Q: What are the two sequences?

A: The target is a BolA family transcriptional regulator, or one domain of it, from an Acetobacteraceae bacterium: MPESEQLVDSKPRFKRVSRILTEFFPGDSIKIVDESHRHAKHVGRIEKKGTAEGAEETHFAIEIASEKFKDLSRIDRQRMIHDLLKEEFETGLHSLKLSLKEI

The starting binder is a nanobody, numbered sequentially rather than by an antibody scheme: QVQLVESGGGLVRPGGSLRLSCAASGSTISTFIMGWYRQAPGKQRELVARIISEKFTDYADSVKGRFTISRDNAKNAVYLQMNSLKPEDTAVYYCNALRFARGRLNYWGQGTQVTVSS

Co-folded model of the target and the binder:
Amino acid sequence: MPESEQLVDSKPRFKRVSRILTEFFPGDSIKIVDESHRHAKHVGRIEKKGTAEGAEETHFAIEIASEKFKDLSRIDRQRMIHDLLKEEFETGLHSLKLSLKEI
Amino acid sequence: QVQLVESGGGLVRPGGSLRLSCAASGSTISTFIMGWYRQAPGKQRELVARIISEKFTDYADSVKGRFTISRDNAKNAVYLQMNSLKPEDTAVYYCNALRFARGRLNYWGQGTQVTVSS
């Protein structure tokens, strides 16, 4: 049964985010960094924002270079990524640093 | 859970137009990324058009400027307007509903045939 694989999954949000972004930006340059360790003691308590797998993965930095950003303003590029990752924010993703460049 | 039924396919001459419809039931589609894919004989299924949100659409290069995806959440339906059809657009077209909530929810319709031929 697959439960043992889920129990050993150390980076489930990273894997979900990576899958989402590679699906929507196939062949594009994508860099995803989990920066949560830099904020683990940010407020001095365990955050209870999500119970989904990857609740400890709260801070990501994402860089994407893509033709899909052509004709999108900087704000609209950010909105597009936030729309793609909406469920991650609802389940505990706290912060994104985004670098979204047209190529 | 979500059932998708495509309609509107058929035989059309080059340069013609068709409008595909995808009726969804079992759940509202407003929280899904909705898309159209196609598969020609002997080829892999490929993305045609995807509507990520009300503002953001994604098109295959081969259909840009000719096809338009739209969503009507009140009717729980998605549409693909296909103009300036070419023989290379001949394929089975599939509606897709995708949501990245608590894993990956991915639903497909049965497909509708589009044939562009003289």

All structures and binding effects here are a prediction model's presumably reasonable guesses, not measurements.

Q: Where does the nanobody sit?

A: On target helices, where hydrophobic Ile20, Phe24, Met80 and Leu84 lie among charged residues such as Arg19, Glu23, Lys68, Asp83 and Glu87. The binder's CDR1 (Ile33), CDR2 (positions 50–58) and CDR3 (98–104) all contribute. Below, mutated residues are the binder's and their partners are the target's.

Q: The starting design is the incumbent. What about lysine in place of Arg50, leucine in place of Ile52 and Phe56, and isoleucine in place of Phe100? Phe56 lies against Asp76, Arg79 and Met80; the others all touch Phe24.

A: Predicted binding is reduced. No reliable pose emerges, so the cause is uncertain, though much of the packing changes at once.

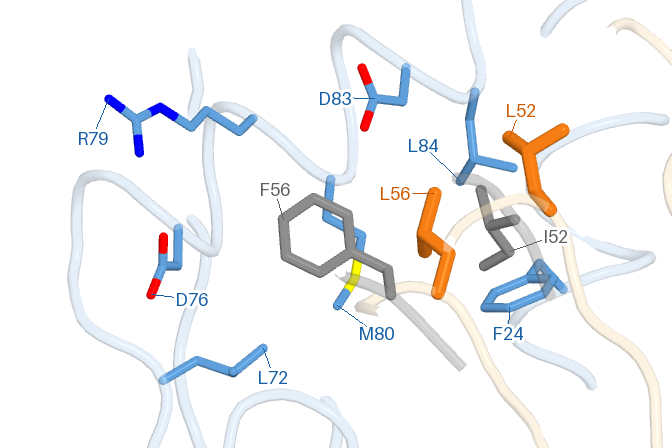
Leucines at 52 and 56 near target Phe24, Met80 and Leu84, with old side chains gray, new ones orange and target residues blue. These views use one predicted model apiece and draw its polar contacts as dashes; some don't hold up in repeat predictions, and the text doesn't count them.

Q: And alanine in place of Arg50, with arginine in place of Lys55, which sits near the like-charged Arg79?

A: This mutant comes out behind in the prediction, with its placement unclear. Alanine presumably leaves Phe24 less covered, while arginine keeps the repulsion.

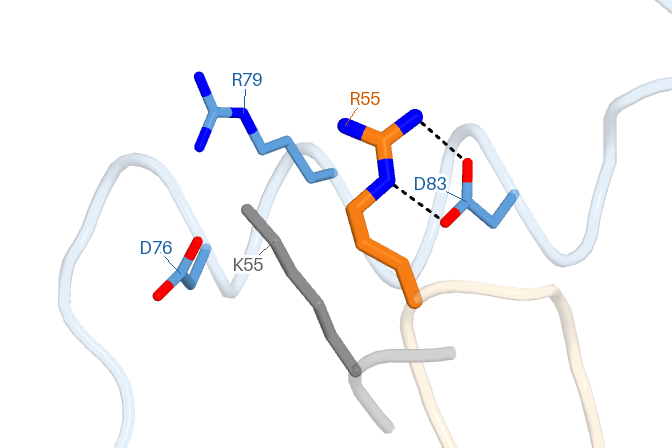
Arginine in place of Lys55, near target Asp76, Arg79 and Asp83.

Q: Take valine in place of Ile52, lysine in place of Ala101, glutamate in place of Gly103 and glutamine in place of Arg104. Ile52 touches Phe24 and Leu84, Ala101 touches Glu87, Gly103 has no steady partner, and Arg104 meets Arg19 and pairs with Glu23.

A: The set is predicted to be neutral. Valine keeps both hydrophobic contacts, Lys101 and Gln104 only graze the target, and binder Arg102 reaches Glu53. The Arg104 salt bridge seems dispensable.

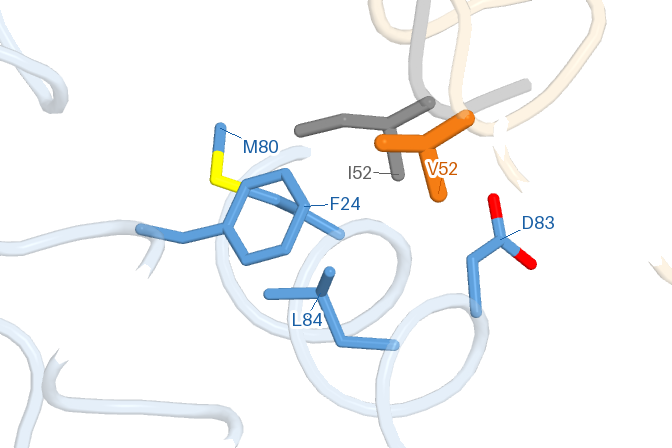
Valine in place of Ile52, near target Phe24 and Leu84.

Q: What of valine in place of Ile33, proline in place of Asp58, and tyrosine in place of Arg99 and Phe100? Ile33 touches Phe24, Phe100 touches Ile20 and Phe24, and Asp58 and Arg99 pair with Lys68 and Glu87, respectively.

A: The modelled interaction gets weaker, and the pose is uncertain. Removing those charge pairs may be responsible.

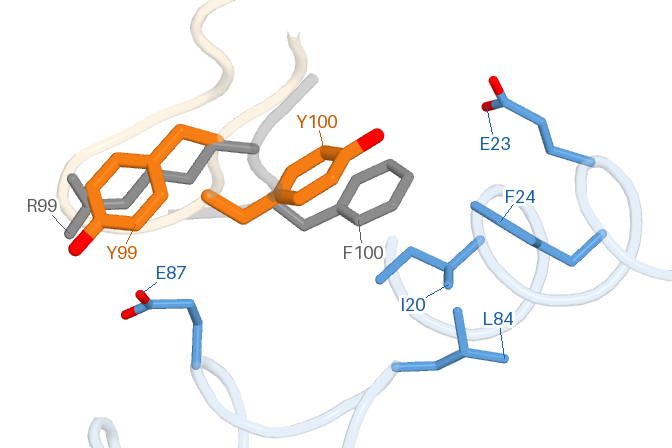
Tyrosines at 99 and 100, overlaid on the earlier pose near target Ile20, Glu23 and Glu87.

Q: Next is phenylalanine in place of Arg50, histidine in place of Asp58, asparagine in place of Phe100 and isoleucine in place of Ala101, affecting contacts with Phe24, Lys68, Ile20 and Glu87.

A: This is expected to be a much weaker binder, with no dependable pose. Small, polar asparagine probably covers the hydrophobic patch poorly, but any of these mutations could contribute.

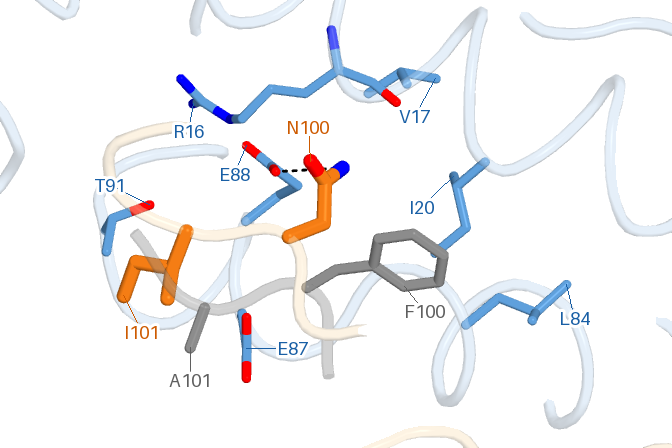
Asparagine at 100 and isoleucine at 101, near target Ile20, Leu84 and Glu87.

Q: How about leucine in place of Ile33 and tyrosine in place of Arg50, both on Phe24, with asparagine in place of Lys68's partner Asp58 and aspartate in place of Gly103?

A: Predicted binding is sharply reduced. The model finds no convincing arrangement; reshaping the surface against Phe24 while losing a salt bridge may be too much.

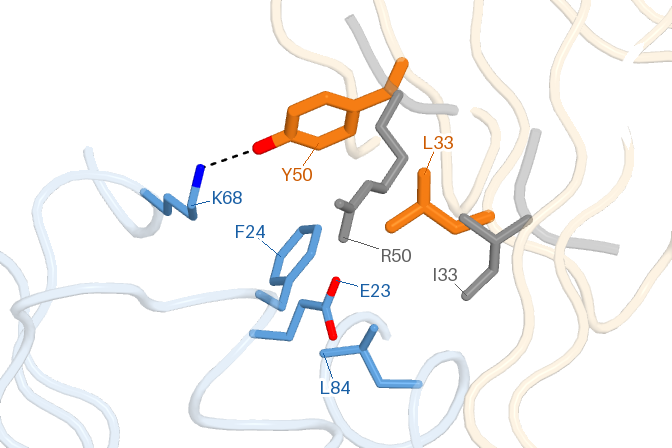
Tyrosine at 50 and leucine at 33, near target Glu23, Phe24 and Leu84.

Q: Suppose aspartate goes in place of Thr28, a CDR1 residue without steady contacts, and tyrosine in place of Phe100, on Ile20 and Phe24?

A: Predicted binding is essentially unchanged. Tyrosine keeps Ile20 and trades Phe24 for packing and a hydrogen bond with Glu23, apparently an even exchange. Asp28 finds no partner.

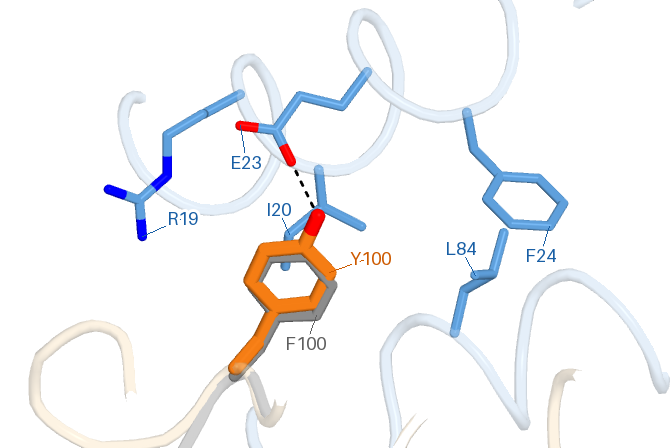
Tyrosine in place of Phe100, near target Ile20, Glu23 and Phe24.

Q: And glycine in place of Ala101, beside Glu87, with lysine in place of Arg104, beside Arg19 and Glu23?

A: The prediction has it level with the incumbent. Glycine brushes Arg16 and Glu87, and lysine makes no lasting contact, again suggesting that the original contacts matter little.

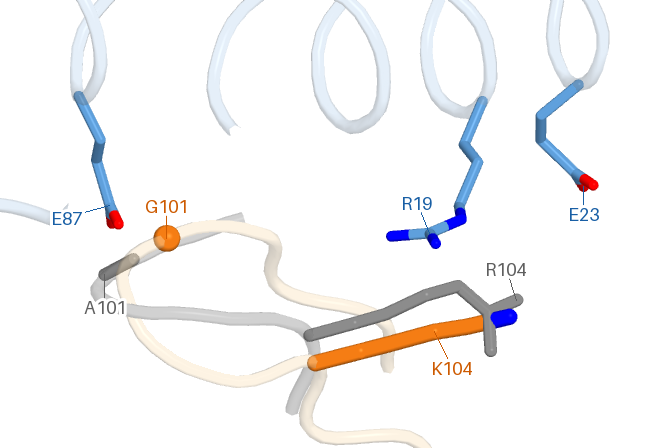
Lysine at 104 and glycine at 101, near target Arg19, Glu23 and Glu87.

Q: Consider glycine in place of Arg50, phenylalanine in place of Lys55, glutamate in place of Asp58 and threonine in place of Ala101. The originals face Phe24, Arg79, Lys68 and Glu87, respectively.

A: The combination is predicted to be strongly deleterious, and no trustworthy pose results. Any relief of repulsion at 55 may be outweighed by losing the side chain at 50.

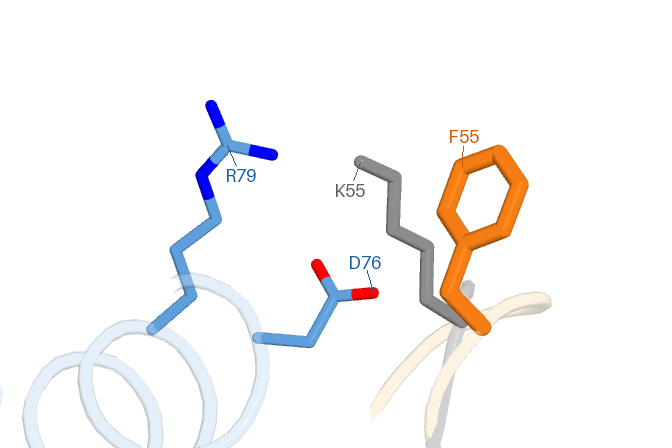
Phenylalanine in place of Lys55, overlaid on the earlier pose near target Asp76 and Arg79.

Q: What about histidine in place of Lys55, tyrosine in place of Phe56, serine in place of Phe100 and tryptophan in place of Gly103? The first two lie near Arg79, and Phe100 covers Ile20 and Phe24.

A: It falls far behind in the prediction, without a clear docking position. Serine's lack of hydrophobic bulk is one plausible cause.

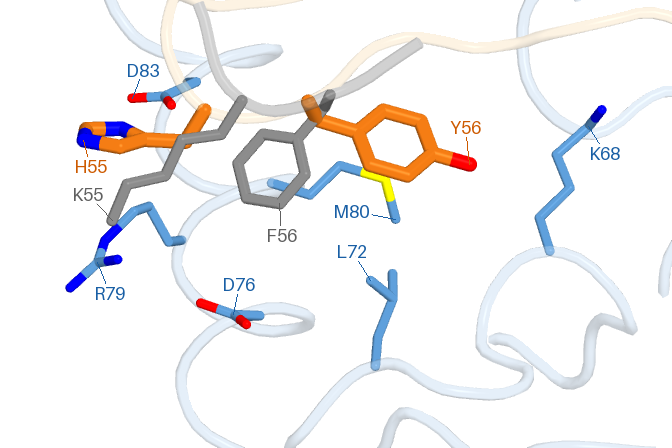
Tyrosine at 56 and histidine at 55, near target Asp76, Arg79 and Met80.

Q: And proline in place of Arg50, on Phe24, with lysine in place of Arg104, Glu23's partner?

A: The modelled interaction gets much weaker, and its geometry is unresolved. Lys104 was tolerated earlier, so suspicion falls on proline, which removes a long side chain and may distort the strand.

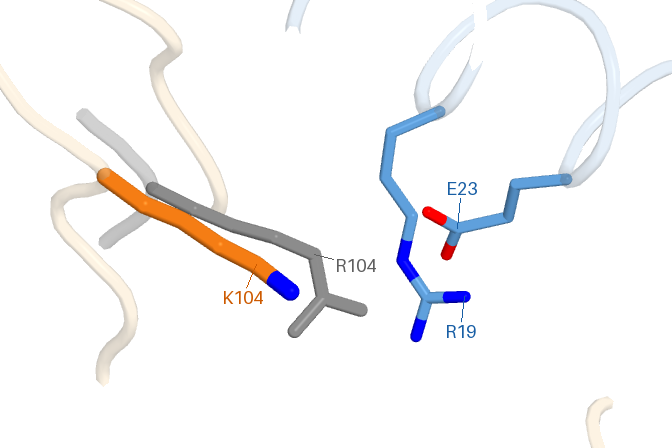
Lysine in place of Arg104, near target Arg19 and Glu23.

Q: Now take serine in place of Arg50, leucine in place of Phe56, glycine in place of Leu98 and histidine in place of Phe100. Phe56 touches Met80, and the rest touch Phe24.

A: Expect a far weaker binder, with no reliable pose. Much of the packing around Phe24 is presumably stripped away.

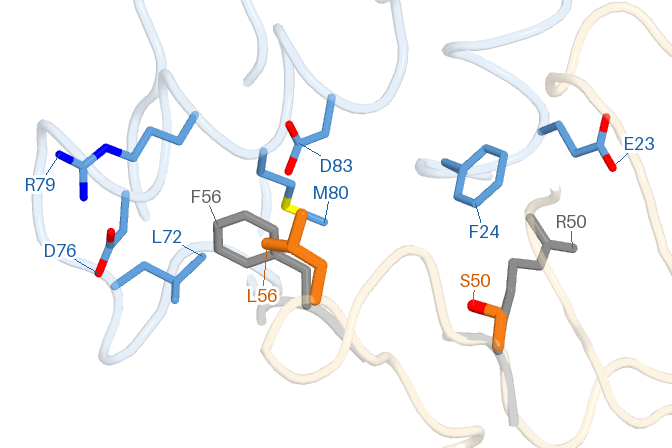
Leucine at 56 and serine at 50, overlaid on the earlier pose near target Phe24 and Met80.

Q: What happens with arginine in place of Phe100 and serine in place of Ala101, which touch Ile20, Phe24 and Glu87 between them?

A: Predicted binding holds steady. Arg100 hydrogen-bonds to the backbone of Asp83 and Leu84 and lies against Lys86 despite their like charges. Ser101's backbone bonds to Arg19, and binder Leu98 reaches Ile20. These gains may offset the salt bridges lost by binder Arg99 and Arg104.

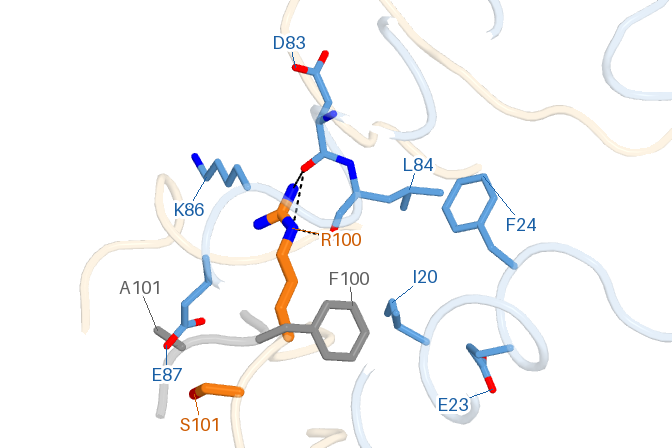
Arginine at 100 and serine at 101, near target Asp83, Leu84 and Lys86.

Q: At the same spots, what about tyrosine in place of Phe100 and asparagine in place of Ala101?

A: The pair is predicted to be neutral. Tyrosine again exchanges Phe24 for a hydrogen bond to Glu23, and asparagine keeps the Glu87 contact, so little seems gained or lost.

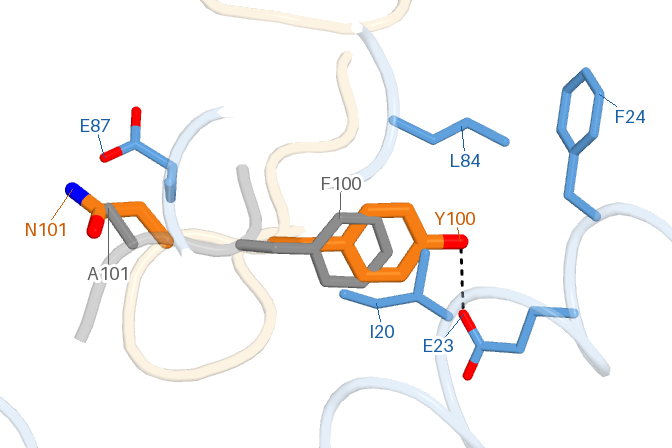
Tyrosine at 100 and asparagine at 101, near target Ile20, Glu23 and Glu87.

Q: Consider tyrosine in place of Ser53, valine in place of Phe56, asparagine in place of Arg99 and aspartate in place of Gly103. Ser53 hydrogen-bonds to Asp83, Phe56 touches Met80, and Arg99 pairs with Glu87.

A: Predicted binding drops steeply, leaving the pose in doubt. Crowding at 53, lost packing and the missing charge pair are all candidates.

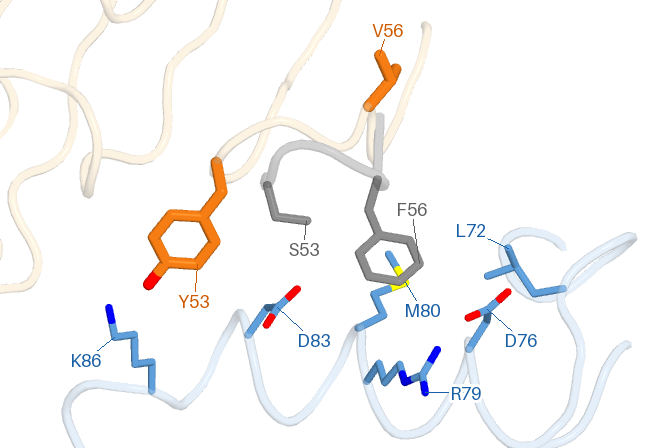
Valine at 56 and tyrosine at 53, overlaid on the earlier pose near target Met80 and Asp83.

Q: And tyrosine in place of Thr31, a CDR1 residue without steady contacts, with histidine in place of Arg104, on Arg19 and Glu23?

A: This mutant comes out far ahead in the prediction and becomes the incumbent. His104 packs against and hydrogen-bonds to Arg19, binder Phe100 also reaches Arg19, and Tyr31 grazes Glu87. Simply removing arginine was neutral in earlier mutants, so histidine's fit may matter, but neither mutation is tested alone.

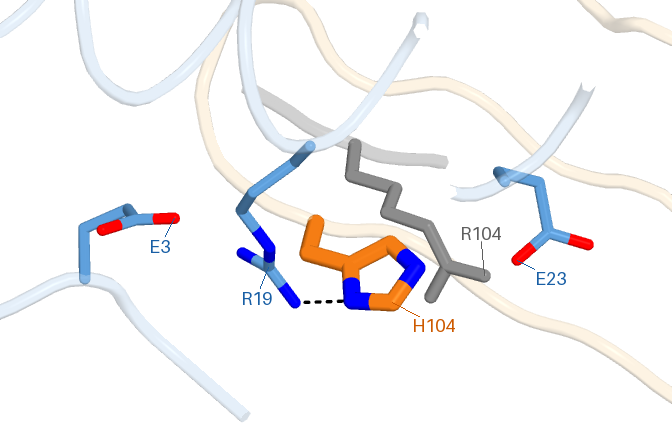
Histidine in place of Arg104, near target Arg19 and Glu23.

Q: On that background, what about phenylalanine in place of Ile33, valine in place of Ile52, alanine in place of Ser53 and tyrosine in place of Phe100? Ile33 and Ile52 touch Phe24, Ser53 bonds to Asp83, and Phe100 now touches Arg19, Ile20 and Glu23.

A: Predicted binding is improved, giving a new incumbent. Phe33 spans Ile20, Phe24 and Leu84, Val52 adds Asp83, Ala53 meets Lys86, and Tyr100 hydrogen-bonds to Glu23. Binder Tyr31 now bonds to Glu90 and Phe56's backbone to Asp83, while binder Arg50 loses a salt bridge it had formed with Glu23. Val52 and Tyr100 appeared in neutral mutants, so Phe33's broader coverage is a plausible, unproven explanation.

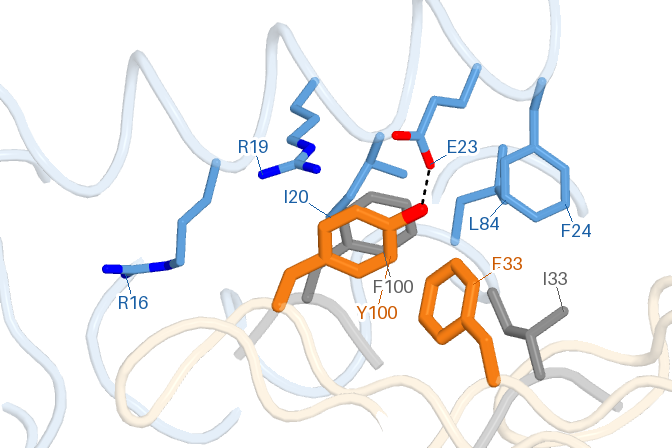
Tyrosine at 100 and phenylalanine at 33, near target Ile20, Glu23, Phe24 and Leu84.

Q: Which design is best overall?

A: That one, carrying Tyr31, Phe33, Val52, Ala53, Tyr100 and His104. It is expected to bind much more strongly than the start, though its modelled interface is only moderately confident: QVQLVESGGGLVRPGGSLRLSCAASGSTISYFFMGWYRQAPGKQRELVARIVAEKFTDYADSVKGRFTISRDNAKNAVYLQMNSLKPEDTAVYYCNALRYARGHLNYWGQGTQVTVSS

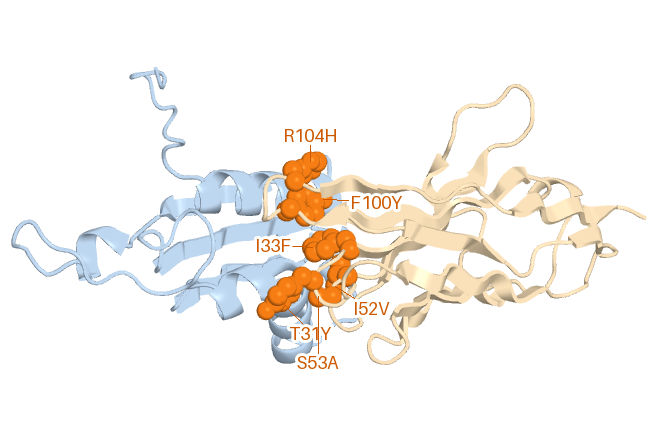
The final complex, with the target pale blue, the binder pale orange and the changed side chains as orange spheres.

Q: So what does this target want?

A: The predictions favor covering its Ile20, Phe24, Met80 and Leu84 with aromatics at binder positions 33 and 56 and a compact hydrophobic residue at 52. Around the rim they favor polar partners: binder Tyr31 for Glu90, His104 for Arg19, Asp58 for Lys68, Arg99 for Glu87, and CDR2 backbone for Asp83. Position 100 accepts phenylalanine, tyrosine or even arginine, and 101 is permissive.

They argue against smaller side chains at 100 and against replacing Arg50, Phe56 or Asp58. Every such mutant falls behind in the prediction, although each also carries other mutations.